# Mutating a minibinder against a Vibrio histidine kinase

The binder covers a mostly helical surface of a Vibrio signal transduction histidine kinase, where hydrophobic and small side chains lie between charged edges.

Target sequence: MHDPIHDLDAAEWIDETIIQQVIHDTDISIMPMLLTSYIEESQIRLQHIEKAIQLTDHAALEFELHTLGSASLALGNRHLSRCAREMERHCQKQQWNEATALYPKLVRIAHWSLIASQERLELGFEV

Starting 87-residue minibinder: DLLERLERFAEELEEVFEKDGGDDEWFRESFREFRDVLRDPVGNYEETRRALKELVRALKESPLSREVRRAFVQFILAFYAFIRQER

This is the structural model for those sequences.
């Protein structure tokens, strides 16, 4: 089924310019492990976010969103970073209902962001 | 907050490295140097980048276990999350 949120700017699901900056700062050889780890960590963090919402653990929710917002930007997932930071800003203002209301959107954006990240991993890193 | 997380991953990497036998001097020295630079990573950005590149070279050229490599990648991801945060 078509998901209209997937029509957002394609270059920002995973921003190749950020990926290239990471390669430049490190080495192309670590990128498969780095991207694989990012994908796995993000899936776990989304579970922690869901649990924090279910347990009404506001401190955990804010922490996990802050971390997700920064980690996703680090690997060029701009849409995911933007959504996580929007939720985090609500947490910082103690607007917990507003933050929680965005969770379904976060899940949808994360779905497409991690698919794009997996596709980038499968495309490979060649010298 | 992300600095504290980065320090936790640094501690976990060191713990896993020691559990793995801790016998790669090049990796150990490179990691120690990088941790020293992390005391002021914003003020020492160029030194941080240079130290990171040396550490990645040590990982690439050293016979480290899968567990050490995985902990290292977690640490690197935490590092990039730290330097990319908005404040």
């Amino acid at each position: 089924m078509h998901d209209p949120i997937h029509d957002l700017d394609a270059a920002e699901w995973i921003d190749e310019t950020i990926i290239q900056q990471v390669i430049h700062d490190t080495d192309i050889s670590i990128m498969p492990m780095l991207l694989t780890s990012y994908i796995e960590e993000s899936q776990i963090r989304l579970q922690h976010i869901e649990k924090a919402i279910q347990l009404t653990d506001h401190a955990a929710l804010e922490f996990e969103l802050h971390t997700l917002g920064s980690a996703s930007l680090a690997l060029g997932n701009r849409h995911l970073s933007r959504c996580a930071r929007e939720m985090e800003r609500h947490c910082q203002k103690q607007q917990w209902n507003e933050a929680t209301a965005l969770y379904p959107k976060l899940v949808r954006i994360a779905h497409w962001s991690l698919i794009a990240s997996q596709e980038r991993l499968e495309l490979g890193f060649e010298v | 907050d992300l600095l504290e997380r980065l320090e936790r991953f640094a501690e976990e990497l060191e713990e896993v490295f020691e559990k793995d036998g801790g016998d790669d001097e090049w990796f150990r020295e490179s990691f120690r140097e990088f941790r020293d630079v992390l005391r002021d990573p914003v003020g020492n950005y160029e030194e941080t980048r240079r130290a990171l590149k040396e550490l990645v070279r040590a990982l690439k050229e050293s016979p480290l276990s899968r567990e050490v490599r995985r902990a290292f990648v977690q640490f690197i991801l935490a590092f990039y999350a730290f330097i990319r945060q908005e404040r």

All structures and binding outcomes here are computed predictions, not measurements. Each round mutates the parent sequence, the best design so far.

## K53F/V56E/Q74N

In binder helix 3, Lys53 hydrogen-bonds to the backbone of target His24 and Thr26, and Val56 rests against Thr26, Asp27 and Ile30. In helix 4, Gln74 hydrogen-bonds to target Glu41. Following these mutations, predicted binding is far worse than the parent's. No reliable pose emerges, so repulsion between Glu56 and target Asp27 is only a possibility.

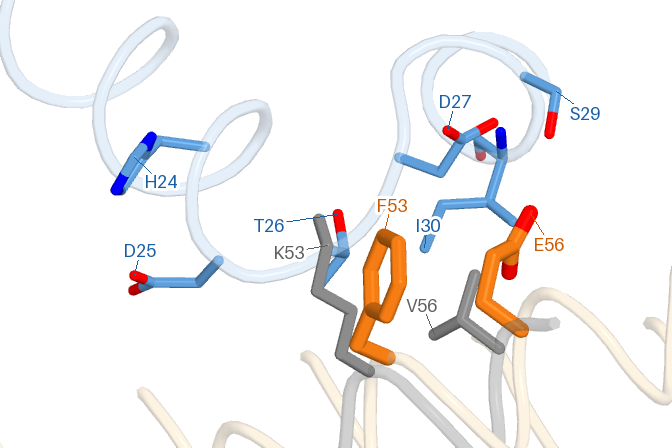
V56E and K53F on the parent's pose near target His24, Thr26 and Asp27, with old side chains gray, new ones orange and target residues blue. Throughout, dashed lines are the polar contacts of just the one model drawn; some don't hold up in repeat predictions, and the text doesn't count them.

## R49K/L52V

In helix 3, Arg49 hydrogen-bonds to target His24 and pairs with Asp25, while Leu52 lies against Thr26. Computed against the parent, the outcome is negative for binding. Lys49 keeps the salt bridge but loses the hydrogen bond, and the shorter Val52 scarcely reaches Thr26. Looser packing may contribute.

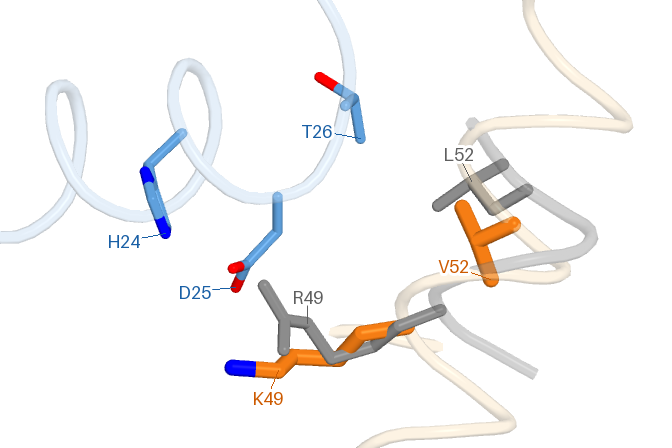
R49K/L52V beside target His24, Asp25 and Thr26.

## L59N/R84K

Leu59 in helix 3 grazes target Ile30. Arg84 in helix 4 covers target Leu73 and Ala74 and makes a backbone hydrogen bond with Arg85. The takeaway is that predicted binding deteriorates. The pose is too uncertain to explain why.

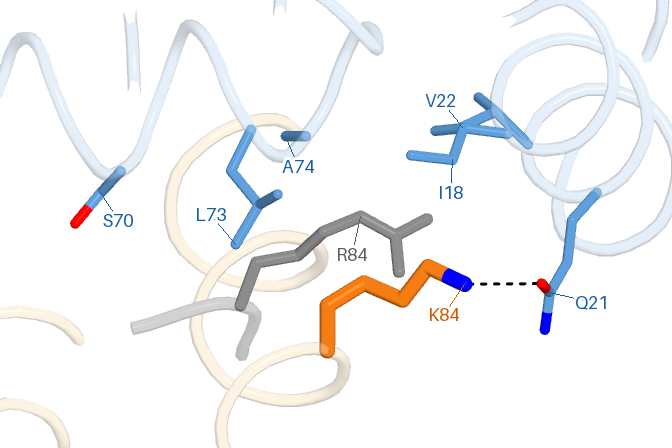
R84K near target Ile18, Leu73 and Ala74.

## D1N/R84I/E86R

Near the binder's ends, Asp1 touches target Phe63, Arg84 covers Leu73 and Ala74, and Glu86 pairs with Arg85. This set is predicted to roughly match the parent. The pose shifts, Asn1 and Arg86 make no stable contact, and Ile84 meets target Ile18 and Leu73. Hydrophobic packing may offset the losses.

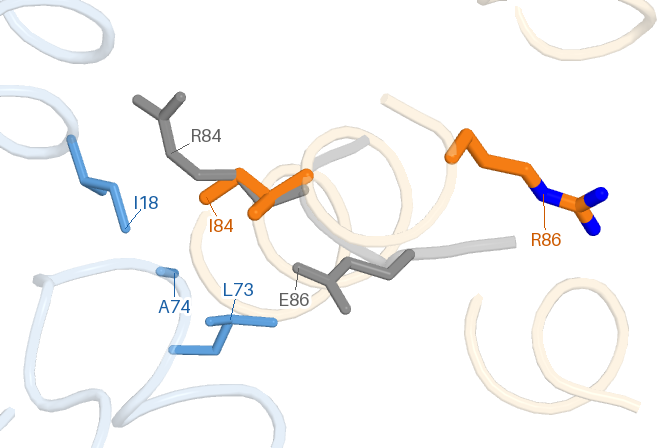
R84I and E86R near target Ile18, Leu73 and Ala74, with the parent overlaid on the new pose.

## R49V/K60S

Arg49 and Lys60 of helix 3 form salt bridges with target Asp25 and Asp27, respectively. Following the mutations, the target is expected to be bound less well. Val49 still touches Asp25, but Ser60 has no lasting partner. These short side chains may cover the acidic edge poorly, although their effects cannot be separated.

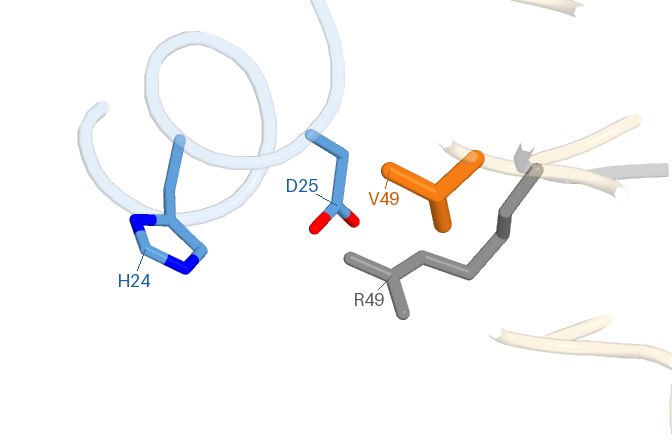
R49V beside target His24 and Asp25.

## R69F/R84L

In helix 4, Arg69 leans on target Met33, and Arg84 on Leu73 and Ala74. The computed outcome is essentially flat. Phe69 retains Met33, while Leu84 meets target Ile18 and Leu73. Hydrocarbon side chains can apparently replace the packing these arginines supply.

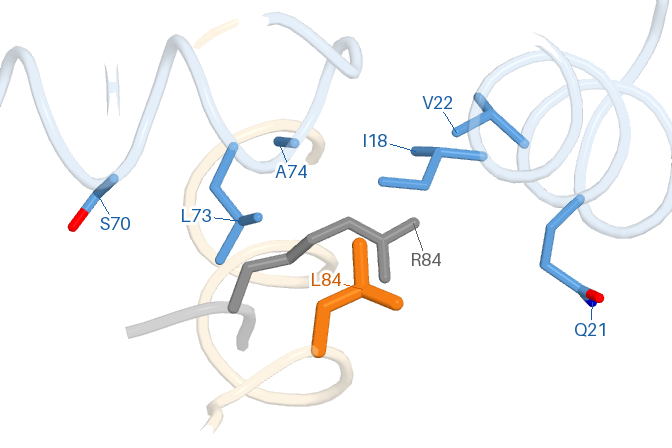
R84L near target Ile18, Leu73 and Ala74.

## V56S/E86D

Binder Val56 contacts target Thr26, Asp27 and Ile30, and Glu86 pairs with target Arg85. Here, predicted binding holds about steady. Ser56 keeps only Thr26, Asp86 hardly reaches Arg85, and binder Lys60 loses its bridge to Asp27. Both salt bridges therefore seem dispensable in this setting.

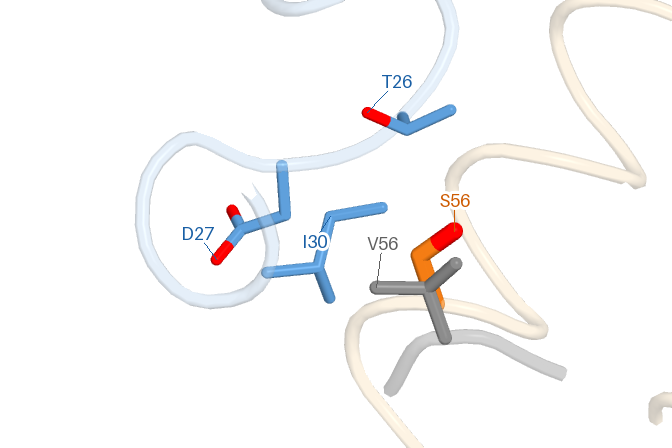
V56S beside target Thr26, Asp27 and Ile30.

## Y80L/E86Y

Tyr80 in helix 4 sits against target Val22 and Ala74 and hydrogen-bonds to Asp25, while Glu86 bridges to target Arg85. The pair stands about level with the parent in predicted binding. Leu80 retains Val22 and Tyr86 has no stable partner, suggesting that nonpolar contact at position 80 can suffice without the hydroxyl.

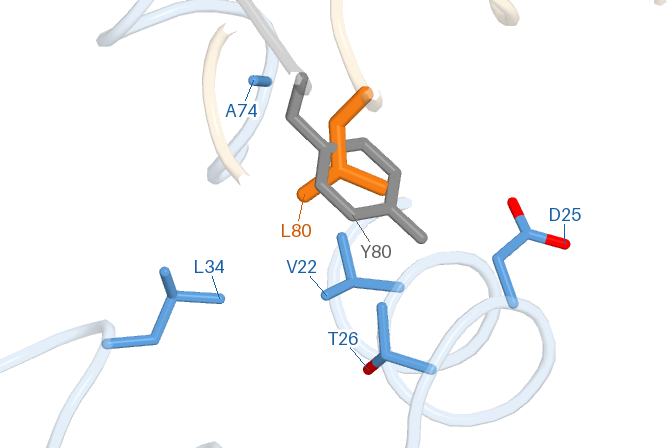
Y80L among target Val22, Asp25 and Ala74.

## R49V/K53D

Binder Arg49 engages target His24 and Asp25, and Lys53 bonds to the adjoining target backbone. Following these mutations, modelled binding is weaker, with no dependable pose. Removing two positive charges and adding a short carboxylate might suit this acidic edge poorly, but no contacts confirm it.

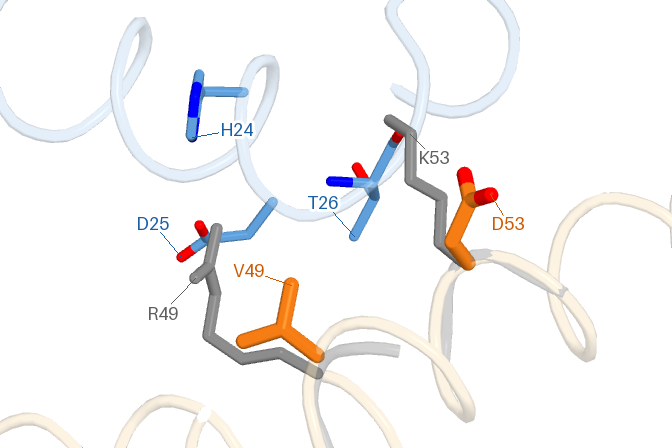
R49V/K53D near target His24, Asp25 and Thr26.

## L52I/R84K

Binder Leu52 rests on target Thr26, and Arg84 on Leu73 and Ala74. The computed comparison with the parent is negative. Ile52 only brushes target Asp25 and Thr26, and Lys84 only brushes Ile18 and Gln21. Both β-branched replacements at position 52 thus loosen contact, a plausible cost, though Lys84 also appears in two weaker designs.

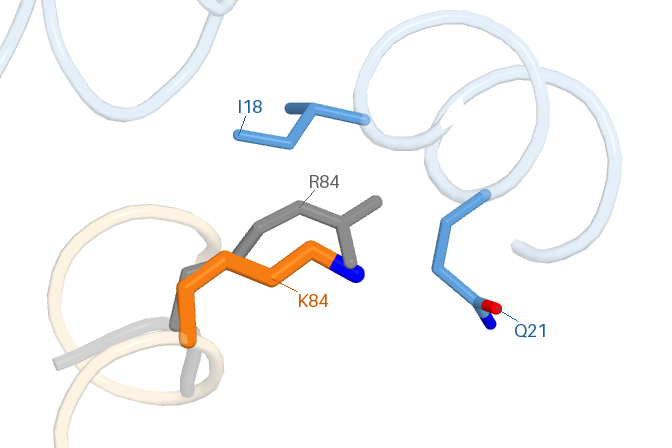
R84K near target Ile18 and Gln21, with the parent overlaid on the new pose.

## R69V

Arg69 in helix 4 lies against target Met33. The takeaway is that predicted binding is little changed. Val69 keeps that contact, so the position appears to need neither length nor charge. The starting design remains the parent sequence.

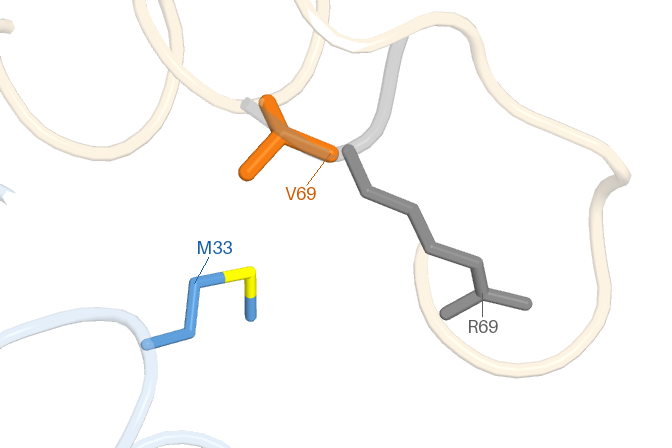
R69V beside target Met33.

## A81T

Ala81 in helix 4 faces two small target residues, Ser70 and Ala71. The mutant is predicted to outperform the parent by a large margin, and A81T is carried forward.

Thr81 keeps the same partners. Elsewhere, binder Leu2 gains target Phe63 and binder Arg70 gains Met33, while Gln74 loses its hydrogen bond to target Glu41 and Ile76 its contact with Leu34. Threonine adds a methyl and a hydroxyl, which may fill the space over these small residues more snugly. The gain belongs to this single mutation, although the contacts do not fully explain its size.

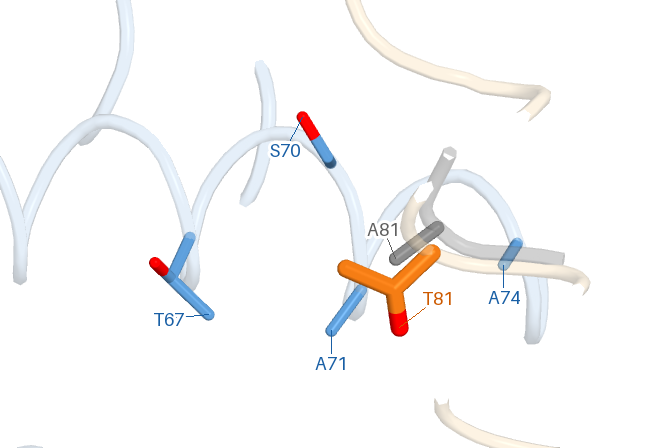
A81T among target Thr67, Ser70, Ala71 and Ala74.

## E4Q/R49M

Glu4 in helix 1 has no stable target contact, whereas Arg49 bonds to target His24 and Asp25. Following E4Q/R49M, the target is predicted to be bound better, and both mutations join the parent sequence.

Gln4 stays off the interface, and Met49 lies against Asp25 without either polar bond. A long, uncharged side chain may cover this edge at a lower desolvation cost than arginine or lysine, with more reach than valine. An indirect contribution from Gln4 remains possible.

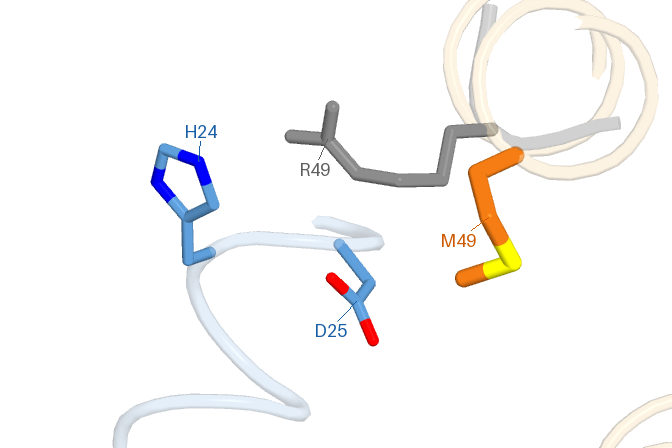
R49M beside target His24 and Asp25.

## D1E/Q74R/R84P

Binder Asp1 now grazes target Phe63, and Gln74 grazes Ser37 and Glu41. Arg84 contacts target Ser70, Leu73, Ala74 and Arg85. The computed outcome is strongly negative. Arg74 gains a salt bridge to Glu41, but Glu1 and Pro84 lack partners, and binder Leu2 loses target Phe63, His66 and Thr67. Proline, which has no amide hydrogen, may distort the end of helix 4, though its effect is not isolated.

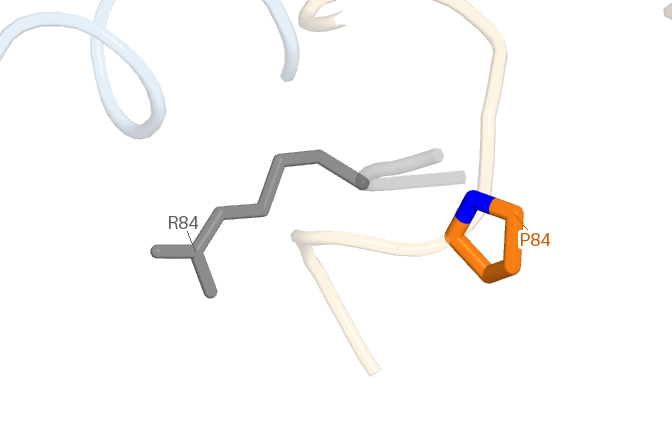
R84P with the parent overlaid on the new pose and no target residue near enough to draw.

## R66Q/R69A/L77I

In helix 4, Arg66 and Arg69 skim target Met33, while Leu77 nestles against Leu34, Ser37 and Tyr38. Here, predicted binding deteriorates sharply. Gln66 makes no stable contact, Ala69 touches Met33, and Ile77 trades leucine's partners for target Ala71. Binder Leu2 again loses its packing. Since position 69 tolerates valine, β-branching at 77 is the likelier cause, but this is unproven.

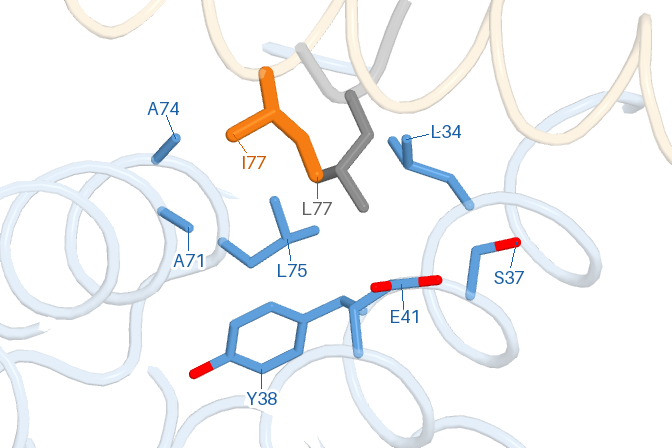
L77I among target Leu34, Ser37, Tyr38 and Ala71.

## K53E/L59A/R84N

Binder Lys53 bonds to the backbone of target His24, Leu59 grazes Ile30, and Arg84 spans Ser70, Leu73 and Ala74. This set is predicted to outperform the parent and is kept.

Glu53 only brushes target Asp25, and Ala59 leaves the interface. Asn84 retains Ala74 and the backbone hydrogen bond with target Arg85, which gains another from binder Arg87. That bond may secure the binder's tail, but no single mutation can be credited.

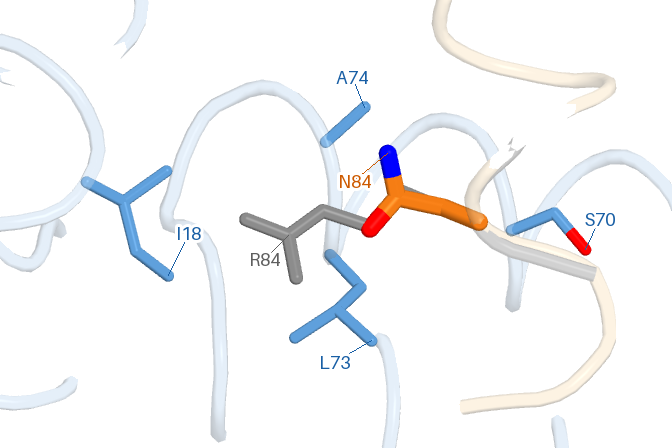
R84N near target Ser70, Leu73 and Ala74.

## What the predictions favor

The best design carries E4Q/R49M/K53E/L59A/A81T/R84N. It has a confidently modelled interface and is predicted to bind far better than the start.

Final sequence: DLLQRLERFAEELEEVFEKDGGDDEWFRESFREFRDVLRDPVGNYEETMRALEELVRAAKESPLSREVRRAFVQFILAFYTFINQER

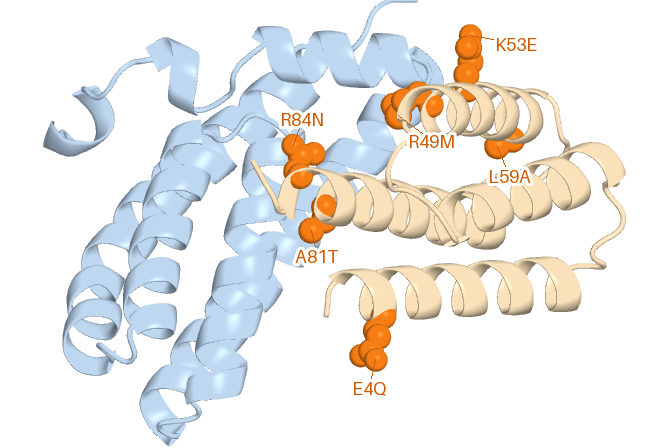
The final complex, with the target pale blue, the binder pale orange and mutated side chains as orange spheres.

The predictions favor a largely nonpolar helix 4, with Val73, Ile76 and Leu77 around target Leu34, and tyrosine or leucine at 80 against Val22. The clearest preference is threonine over alanine at 81, facing target Ser70 and Ala71. On one flank, binder Leu2 covers target Phe63, His66 and Thr67. On the other, Met49 and Leu52 suit target Asp25 and Thr26, while Val56 and Lys60 meet Asp27.

Binder positions 69 and 86 appear permissive, and 84 accepts asparagine, arginine, leucine or isoleucine. Shape seems to matter more than any one salt bridge. On the evidence of combined mutations only, the predictions disfavor β-branched residues at 49, 52 and 77, phenylalanine or aspartate at 53, glutamate at 56, and lysine or proline at 84.